# Antibody Fv variants against a Nocardia peptidase inhibitor family I36 protein

Target, a peptidase inhibitor family I36 protein from Nocardia (possibly a single domain): MMSVRRILAALTVAAAAATTGTVLYAAPAAAQPCPEGKLCLWVDPDAGGRALTLGAGQNIAGLEQPYFQNVNSLFNNTDENVCFYTDPDFTGDSVGVAGHQFIGDTETELPIGSNISSVRWETC

Starting Fv, numbered sequentially along each chain: VH: EVQLVESGGGLVQPGGSLRLSCAASGFTLSSYRISWVRQAPGKGLEWVATIERSGKRKYYLDSVKGRFTISRDSSKNTLYLQMNSLRAEDTAVYYCAPDPRRDLDYWGQGTLVTVSS VL: DIQMTQSPSSLSASVGDRVTITCKASQNIYEVLAWYQQKPGKAPKTLIYLADQLQTGVPSRFSGSGSGTDFTLTISSLQPEDFATYFCLQFKKYPNTFGQGTKVEIK

Predicted starting complex, target first:
Amino acid sequence: MMSVRRILAALTVAAAAATTGTVLYAAPAAAQPCPEGKLCLWVDPDAGGRALTLGAGQNIAGLEQPYFQNVNSLFNNTDENVCFYTDPDFTGDSVGVAGHQFIGDTETELPIGSNISSVRWETC
Amino acid sequence: EVQLVESGGGLVQPGGSLRLSCAASGFTLSSYRISWVRQAPGKGLEWVATIERSGKRKYYLDSVKGRFTISRDSSKNTLYLQMNSLRAEDTAVYYCAPDPRRDLDYWGQGTLVTVSS
Amino acid sequence: DIQMTQSPSSLSASVGDRVTITCKASQNIYEVLAWYQQKPGKAPKTLIYLADQLQTGVPSRFSGSGSGTDFTLTISSLQPEDFATYFCLQFKKYPNTFGQGTKVEIK
């Protein structure tokens, strides 16, 4: 195990990292790791459920199932701004998420809720 | 065991009001988008209303906007449909069911609403 | 509003037949479509969610396909319990809308 500082605090986004080797994802009450330089999308709130990991600058014109219109938490662990759109091909309503922002529940924290269909790296 | 049970249907005169209930057991209603869907006798299915997980966003069929209100009481794990200013064309069996965005197939048995003079 | 048109409205088939039912959306709905089965006097049952995802507990002879505006439900080998009415639902846009239904009858 590497210098994982954290593990404990049930509801924080923990920097549970490994210099390598074992990745341990916590029960629903604890945050899942998201590598530096990545955008992570989850099907459940608070980094729960299935994660999709995307690189900064990787535009996605249509999220794959089960994330299509089903992103309930996310962590932009990059230095860049990212925009989320309600329709594919970067159309419909949108919301921006700045670098290093964690959204624990898109339904309560974002104006578009969990209805994310596409992702583009820009300020909107 | 997962179960949805609708209730509150009955016979009502035009212009009247009725409140439908959908009680859930075996899962938490507020973790999912839940809809009311109706079916007039001998007819197809018609979506009526949806409430999102947070309860912040609610959506309605145009012909029921202003007359019907979808709501939820999380402490009772129960969904409601308040129906006001009822019309003959609202006569149907009313079902509640989760939105099919996830692998979750629980439909109630339905409750009959009859709007007749 | 998005209109959903099912074809055919009804069909007759024998046990063992391959059955294909289509839904056409009046606008692009991507993959945001579900298929339901309903028997007389019963509540609907979800078969397919998000165009091609088989609901847990549904037999593998059912499959869904399509994207955009054209969608298909296929029953690879019809069984006696599959005689029912089938509906598609788009839930990409509110109001959500069902197709008018396809009744599958025994020949």

All structures and binding outcomes were computed, and none was measured experimentally.

## Heavy glutamate 52 to arginine, arginine 53 to histidine and arginine 102 to phenylalanine

The starting Fv was the first template. Heavy Glu52 hydrogen-bonded to target Asn115, heavy Arg53 engaged target Asn72, Asp105 and Glu107, and heavy Arg102 bound target Asp44 and the Val43 backbone. Replacing all three made predicted binding much weaker. No reliable complex emerged, possibly because two salt bridges to an acidic surface were removed together.

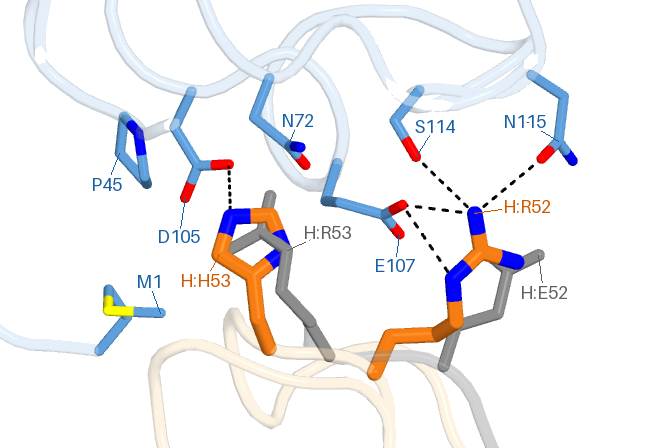
Heavy arginine 53 to histidine and glutamate 52 to arginine near target Asp105, Glu107 and Asn115, with old side chains gray, new ones orange and target residues blue. The close-ups each come from a single predicted structure, whose polar contacts are dashed; the discussion ignores those that don't recur across predictions.

## Heavy arginine 33 to lysine, arginine 53 to proline and arginine 102 to histidine

This variant replaced the same two arginines along with heavy Arg33, which hydrogen-bonded to target Ser114 and Asn115. Computed affinity fell sharply relative to the template. The binding mode was uncertain. Proline cannot form a salt bridge and may have distorted the loop, although no edit was isolated.

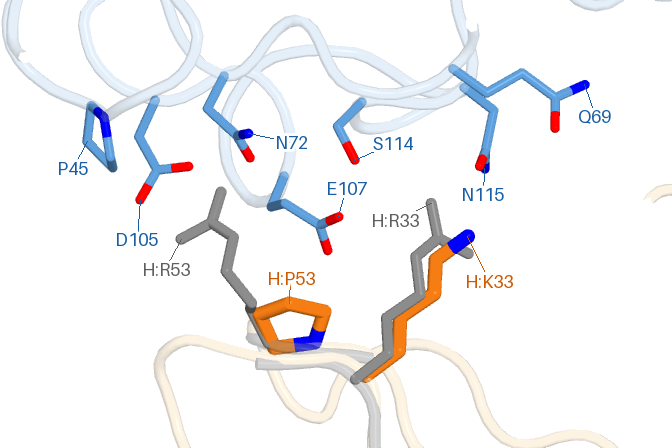
Heavy arginine 53 to proline and arginine 33 to lysine, overlaid on the template pose near target Asp105, Glu107 and Asn115.

## Light lysine 92 to phenylalanine

Light Lys92 formed a salt bridge with target Asp87. The phenylalanine variant was predicted to bind far more strongly and became the template. The ring packed against target Phe68, Gln69 and Pro88, and its backbone hydrogen-bonded to Gln69. Covering this largely nonpolar patch probably outweighed the original ion pair, and neighboring light Lys93 bridged to Asp87 in the new template.

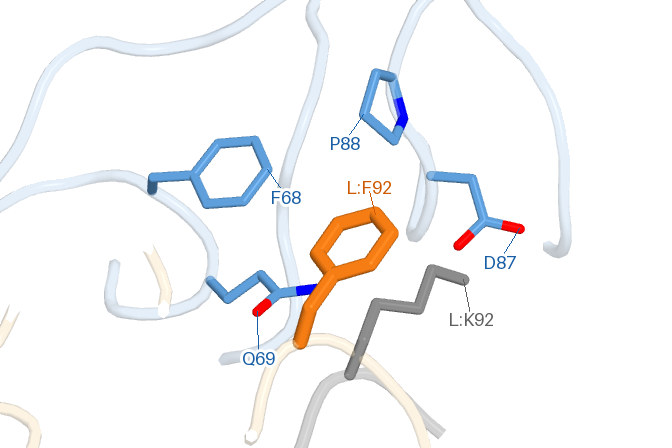
Light lysine 92 to phenylalanine beside target Phe68, Gln69, Asp87 and Pro88.

## Light aspartate 52 to asparagine

Light Asp52 had no persistent contact with the target. Changing it to asparagine left predicted binding about the same, and the template was kept. Asparagine made no steady contact either, suggesting that this charge mattered little.

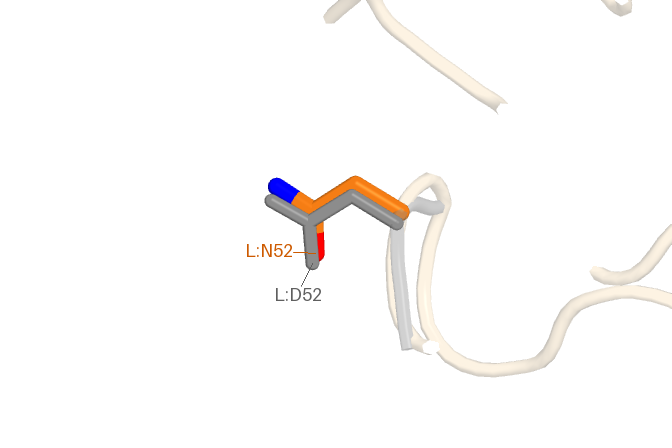
Light aspartate 52 to asparagine, with no target residue near enough to draw.

## Light tyrosine 30 to methionine

Light Tyr30 rested against target Phe68 and Pro88. With methionine, modelled affinity dropped far below that of the template. The Fv had no dependable placement. A flexible side chain was probably a poor substitute for a flat ring against phenylalanine and proline.

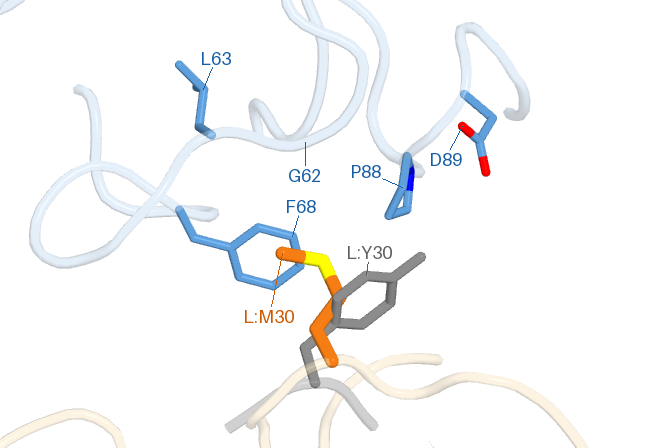
Light tyrosine 30 to methionine near target Phe68 and Pro88.

## Heavy arginine 57 to lysine

Heavy Arg57 formed a salt bridge with target Glu107, hydrogen-bonded to the backbones of Glu107 and Pro111, and lay against Ile112. The lysine variant was expected to bind much less strongly than the template. Only its Pro111 bond remained, although heavy Arg33 and Arg53 gained salt bridges to Glu107. Charge alone appeared insufficient, since arginine's broad guanidinium group can hold several partners at once.

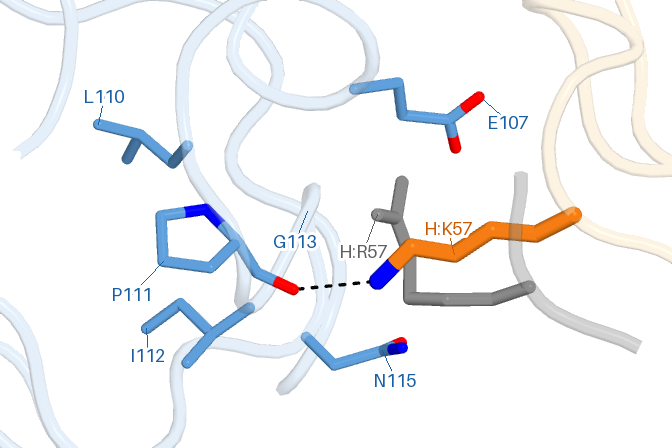
Heavy arginine 57 to lysine near target Glu107, Pro111 and Ile112.

## Heavy arginine 33 to tyrosine, light phenylalanine 92 to alanine and light lysine 93 to phenylalanine

Heavy Arg33 hydrogen-bonded to target Gln69, Ser114 and Asn115, light Phe92 covered the Phe68 patch, and light Lys93 paired with target Asp87. Together, the edits greatly weakened predicted binding. No convincing pose was found. Removing the ring at light position 92 plausibly contributed, given its earlier benefit.

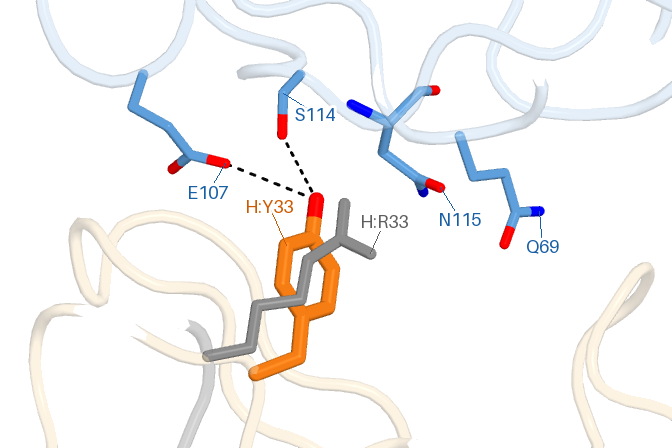
Heavy arginine 33 to tyrosine near target Gln69, Ser114 and Asn115.

## Heavy arginine 53 to isoleucine

Heavy Arg53 hydrogen-bonded to target Asn72, paired with Asp105 and leaned on Glu107. With isoleucine, computed affinity decreased steeply. The complex could not be modelled with confidence. This acidic site probably needed a long, positively charged donor, which also fitted the earlier variants carrying histidine or proline here.

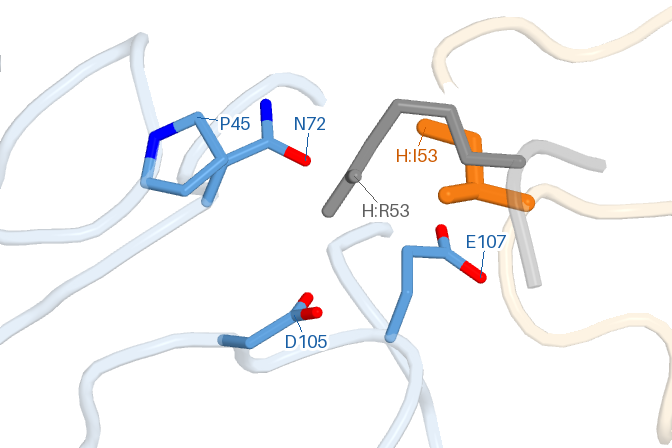
Heavy arginine 53 to isoleucine near target Asn72, Asp105 and Glu107.

## Heavy tyrosine 59 to glutamate

Heavy Tyr59 only grazed target Asn115. The glutamate variant was predicted to bind far less strongly than the template. Glu59 found no steady partner, the pose shifted, and heavy Ser54 and Arg57 lost bonds to target Glu107. The added negative charge may have disturbed the network around that acidic residue.

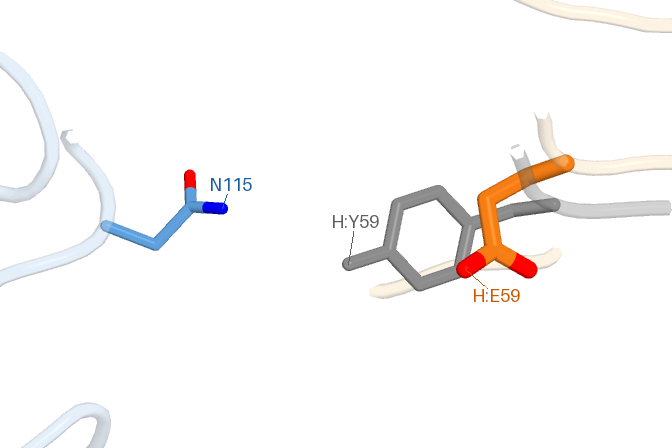
Heavy tyrosine 59 to glutamate near target Asn115.

## Light glutamate 31 to glutamine

Light Glu31 hydrogen-bonded to target Gln65 and packed against it. Glutamine made modelled binding much weaker. It scarcely reached Gln65, and heavy Arg101 and light Phe92 lost hydrogen bonds to target Phe68 and Gln69, respectively. The carboxylate, a stronger acceptor than an amide, may have steadied this target loop.

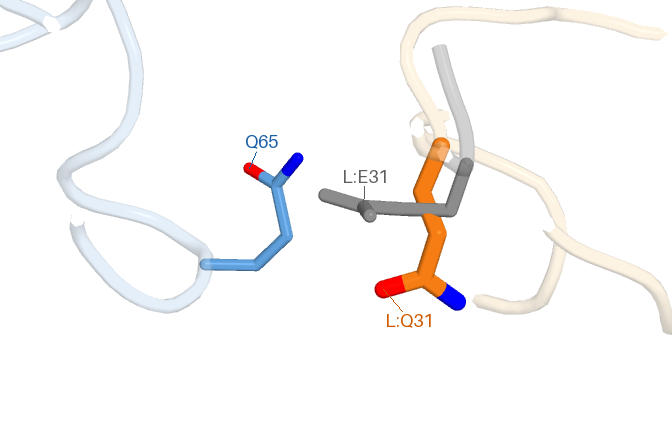
Light glutamate 31 to glutamine beside target Gln65.

## Heavy glutamate 52 to aspartate, heavy arginine 102 to alanine and light valine 32 to isoleucine

Heavy Glu52 bonded to target Asn115 while lying near the like-charged Glu107, heavy Arg102 bound target Val43 and Asp44, and light Val32 touched target Phe68. Predicted affinity decreased relative to the template. Ile32 still touched Phe68, but Asp52 lost the Asn115 bond while staying near Glu107, and Ala102 made no lasting contact. Either loss could have contributed.

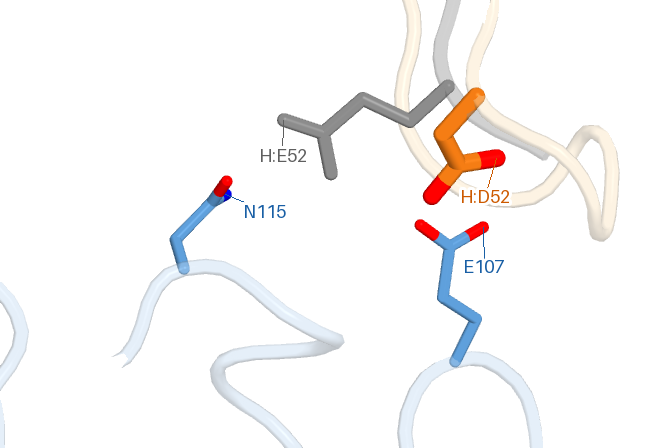
Heavy glutamate 52 to aspartate near target Glu107 and Asn115.

## Heavy glutamate 52 to isoleucine, light tyrosine 30 to asparagine and light leucine 50 to phenylalanine

Heavy Glu52 bonded to target Asn115, light Tyr30 lay on target Phe68 and Pro88, and light Leu50 packed against target Gln65. This variant was expected to bind much less strongly than the template. Its pose was unresolved. Losing the tyrosine ring may have sufficed, as the methionine variant suggested, so the other edits could not be judged.

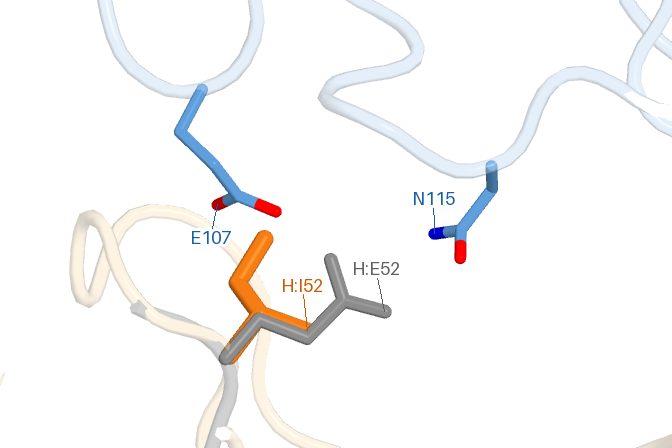
Heavy glutamate 52 to isoleucine, overlaid on the template pose near target Glu107 and Asn115.

## Heavy serine 54 to threonine, light tyrosine 30 to serine and light valine 32 to serine

Heavy Ser54 made several hydrogen bonds to target Glu107, while light Tyr30 and Val32 both packed against target Phe68. The three edits made computed binding far weaker. Thr54 kept only one of those bonds, Ser30 touched Phe68 but not Pro88, and Ser32 merely brushed the target. Small polar side chains probably covered the nonpolar patch poorly, although the threonine may also have contributed.

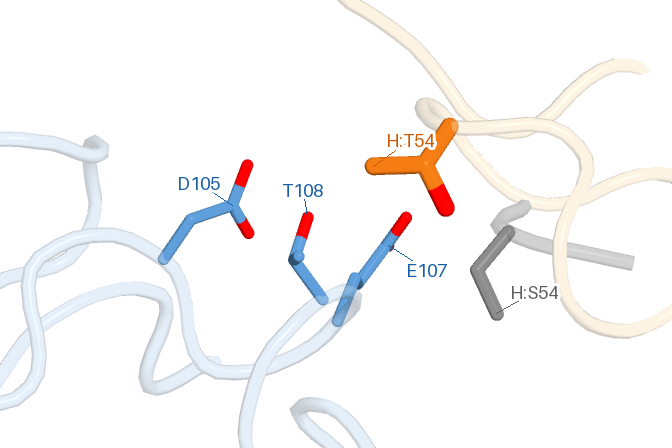
Heavy serine 54 to threonine near target Asp105, Glu107 and Thr108.

## Heavy arginine 33 to lysine, heavy leucine 104 to asparagine and light aspartate 52 to asparagine

Heavy Arg33 hydrogen-bonded to target Gln69, Ser114 and Asn115, whereas heavy Leu104 and light Asp52 had no stable target contacts. Predicted affinity increased, and this variant became the template. None of the new residues touched the target consistently, and heavy Glu52 lost its Asn115 bond, so the contacts did not explain the gain. The light edit had been neutral alone, and the heavy edits were not separated.

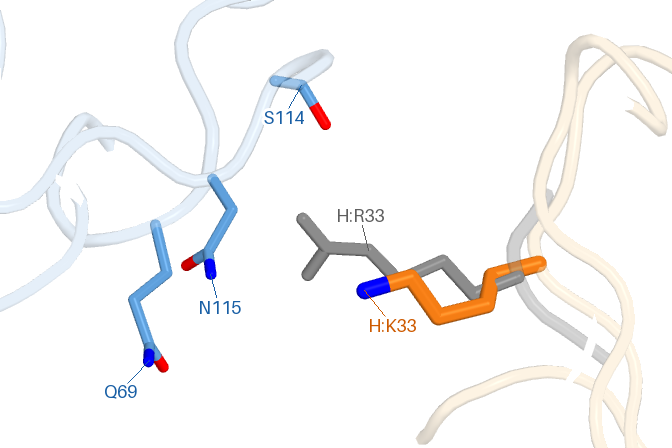
Heavy arginine 33 to lysine near target Gln69, Ser114 and Asn115.

## Heavy lysine 56 to isoleucine

Heavy Lys56 packed against target Thr108 and hydrogen-bonded to its backbone. The isoleucine variant was predicted to bind more strongly than the template and replaced it. Ile56 kept only the packing, while heavy Arg53 gained a salt bridge to target Glu107 and heavy Glu52 and Arg57 packed against that residue. A compact, branched side chain may have seated the loop more snugly.

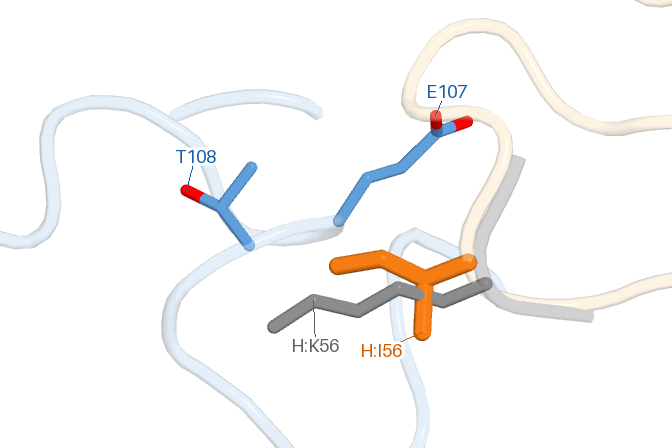
Heavy lysine 56 to isoleucine beside target Glu107 and Thr108.

## The resulting design and the target's preferences

The best design overall was the heavy Ile56 variant: VH: EVQLVESGGGLVQPGGSLRLSCAASGFTLSSYKISWVRQAPGKGLEWVATIERSGIRKYYLDSVKGRFTISRDSSKNTLYLQMNSLRAEDTAVYYCAPDPRRDNDYWGQGTLVTVSS VL: DIQMTQSPSSLSASVGDRVTITCKASQNIYEVLAWYQQKPGKAPKTLIYLANQLQTGVPSRFSGSGSGTDFTLTISSLQPEDFATYFCLQFFKYPNTFGQGTKVEIK

It carried heavy Lys33, Ile56 and Asn104 with light Asn52 and Phe92. Its modelled interface was confident, and its predicted binding was far stronger than that of the starting Fv.

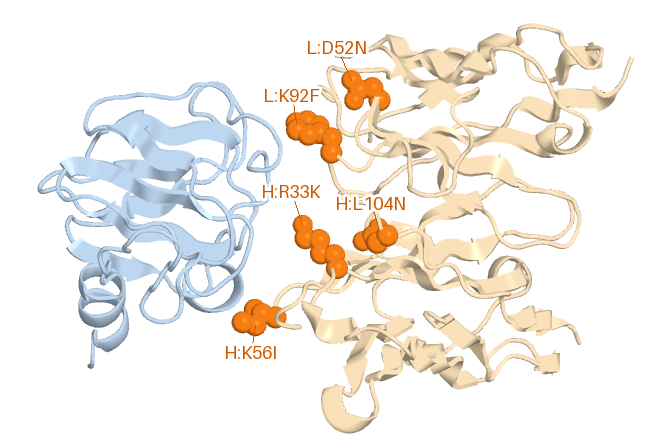
The final complex, with the target pale blue, the binder pale orange and side chains that differ from the start as orange spheres.

The predictions favored a binder that engaged two contrasting regions. At target Phe68 and Pro88, they favored aromatic rings at light positions 30 and 92, with light Val32 alongside. Light Glu31 supplied an acceptor for nearby target Gln65. Light Lys93 paired with target Asp87, and heavy Arg101 contacted target Phe68, Gln69 and Asn70, although neither was tested alone.

At the acidic region around target Asp105 and Glu107, the predictions favored arginine at heavy positions 53 and 57, and isoleucine over lysine at heavy position 56 against target Thr108. Hydrogen bonds to target Ser114 and Asn115 appeared dispensable.

The predictions disfavored removing either aromatic ring, replacing heavy Arg53, or placing glutamate at heavy position 59. Even the conservative edits of heavy arginine 57 to lysine and light glutamate 31 to glutamine carried large predicted costs.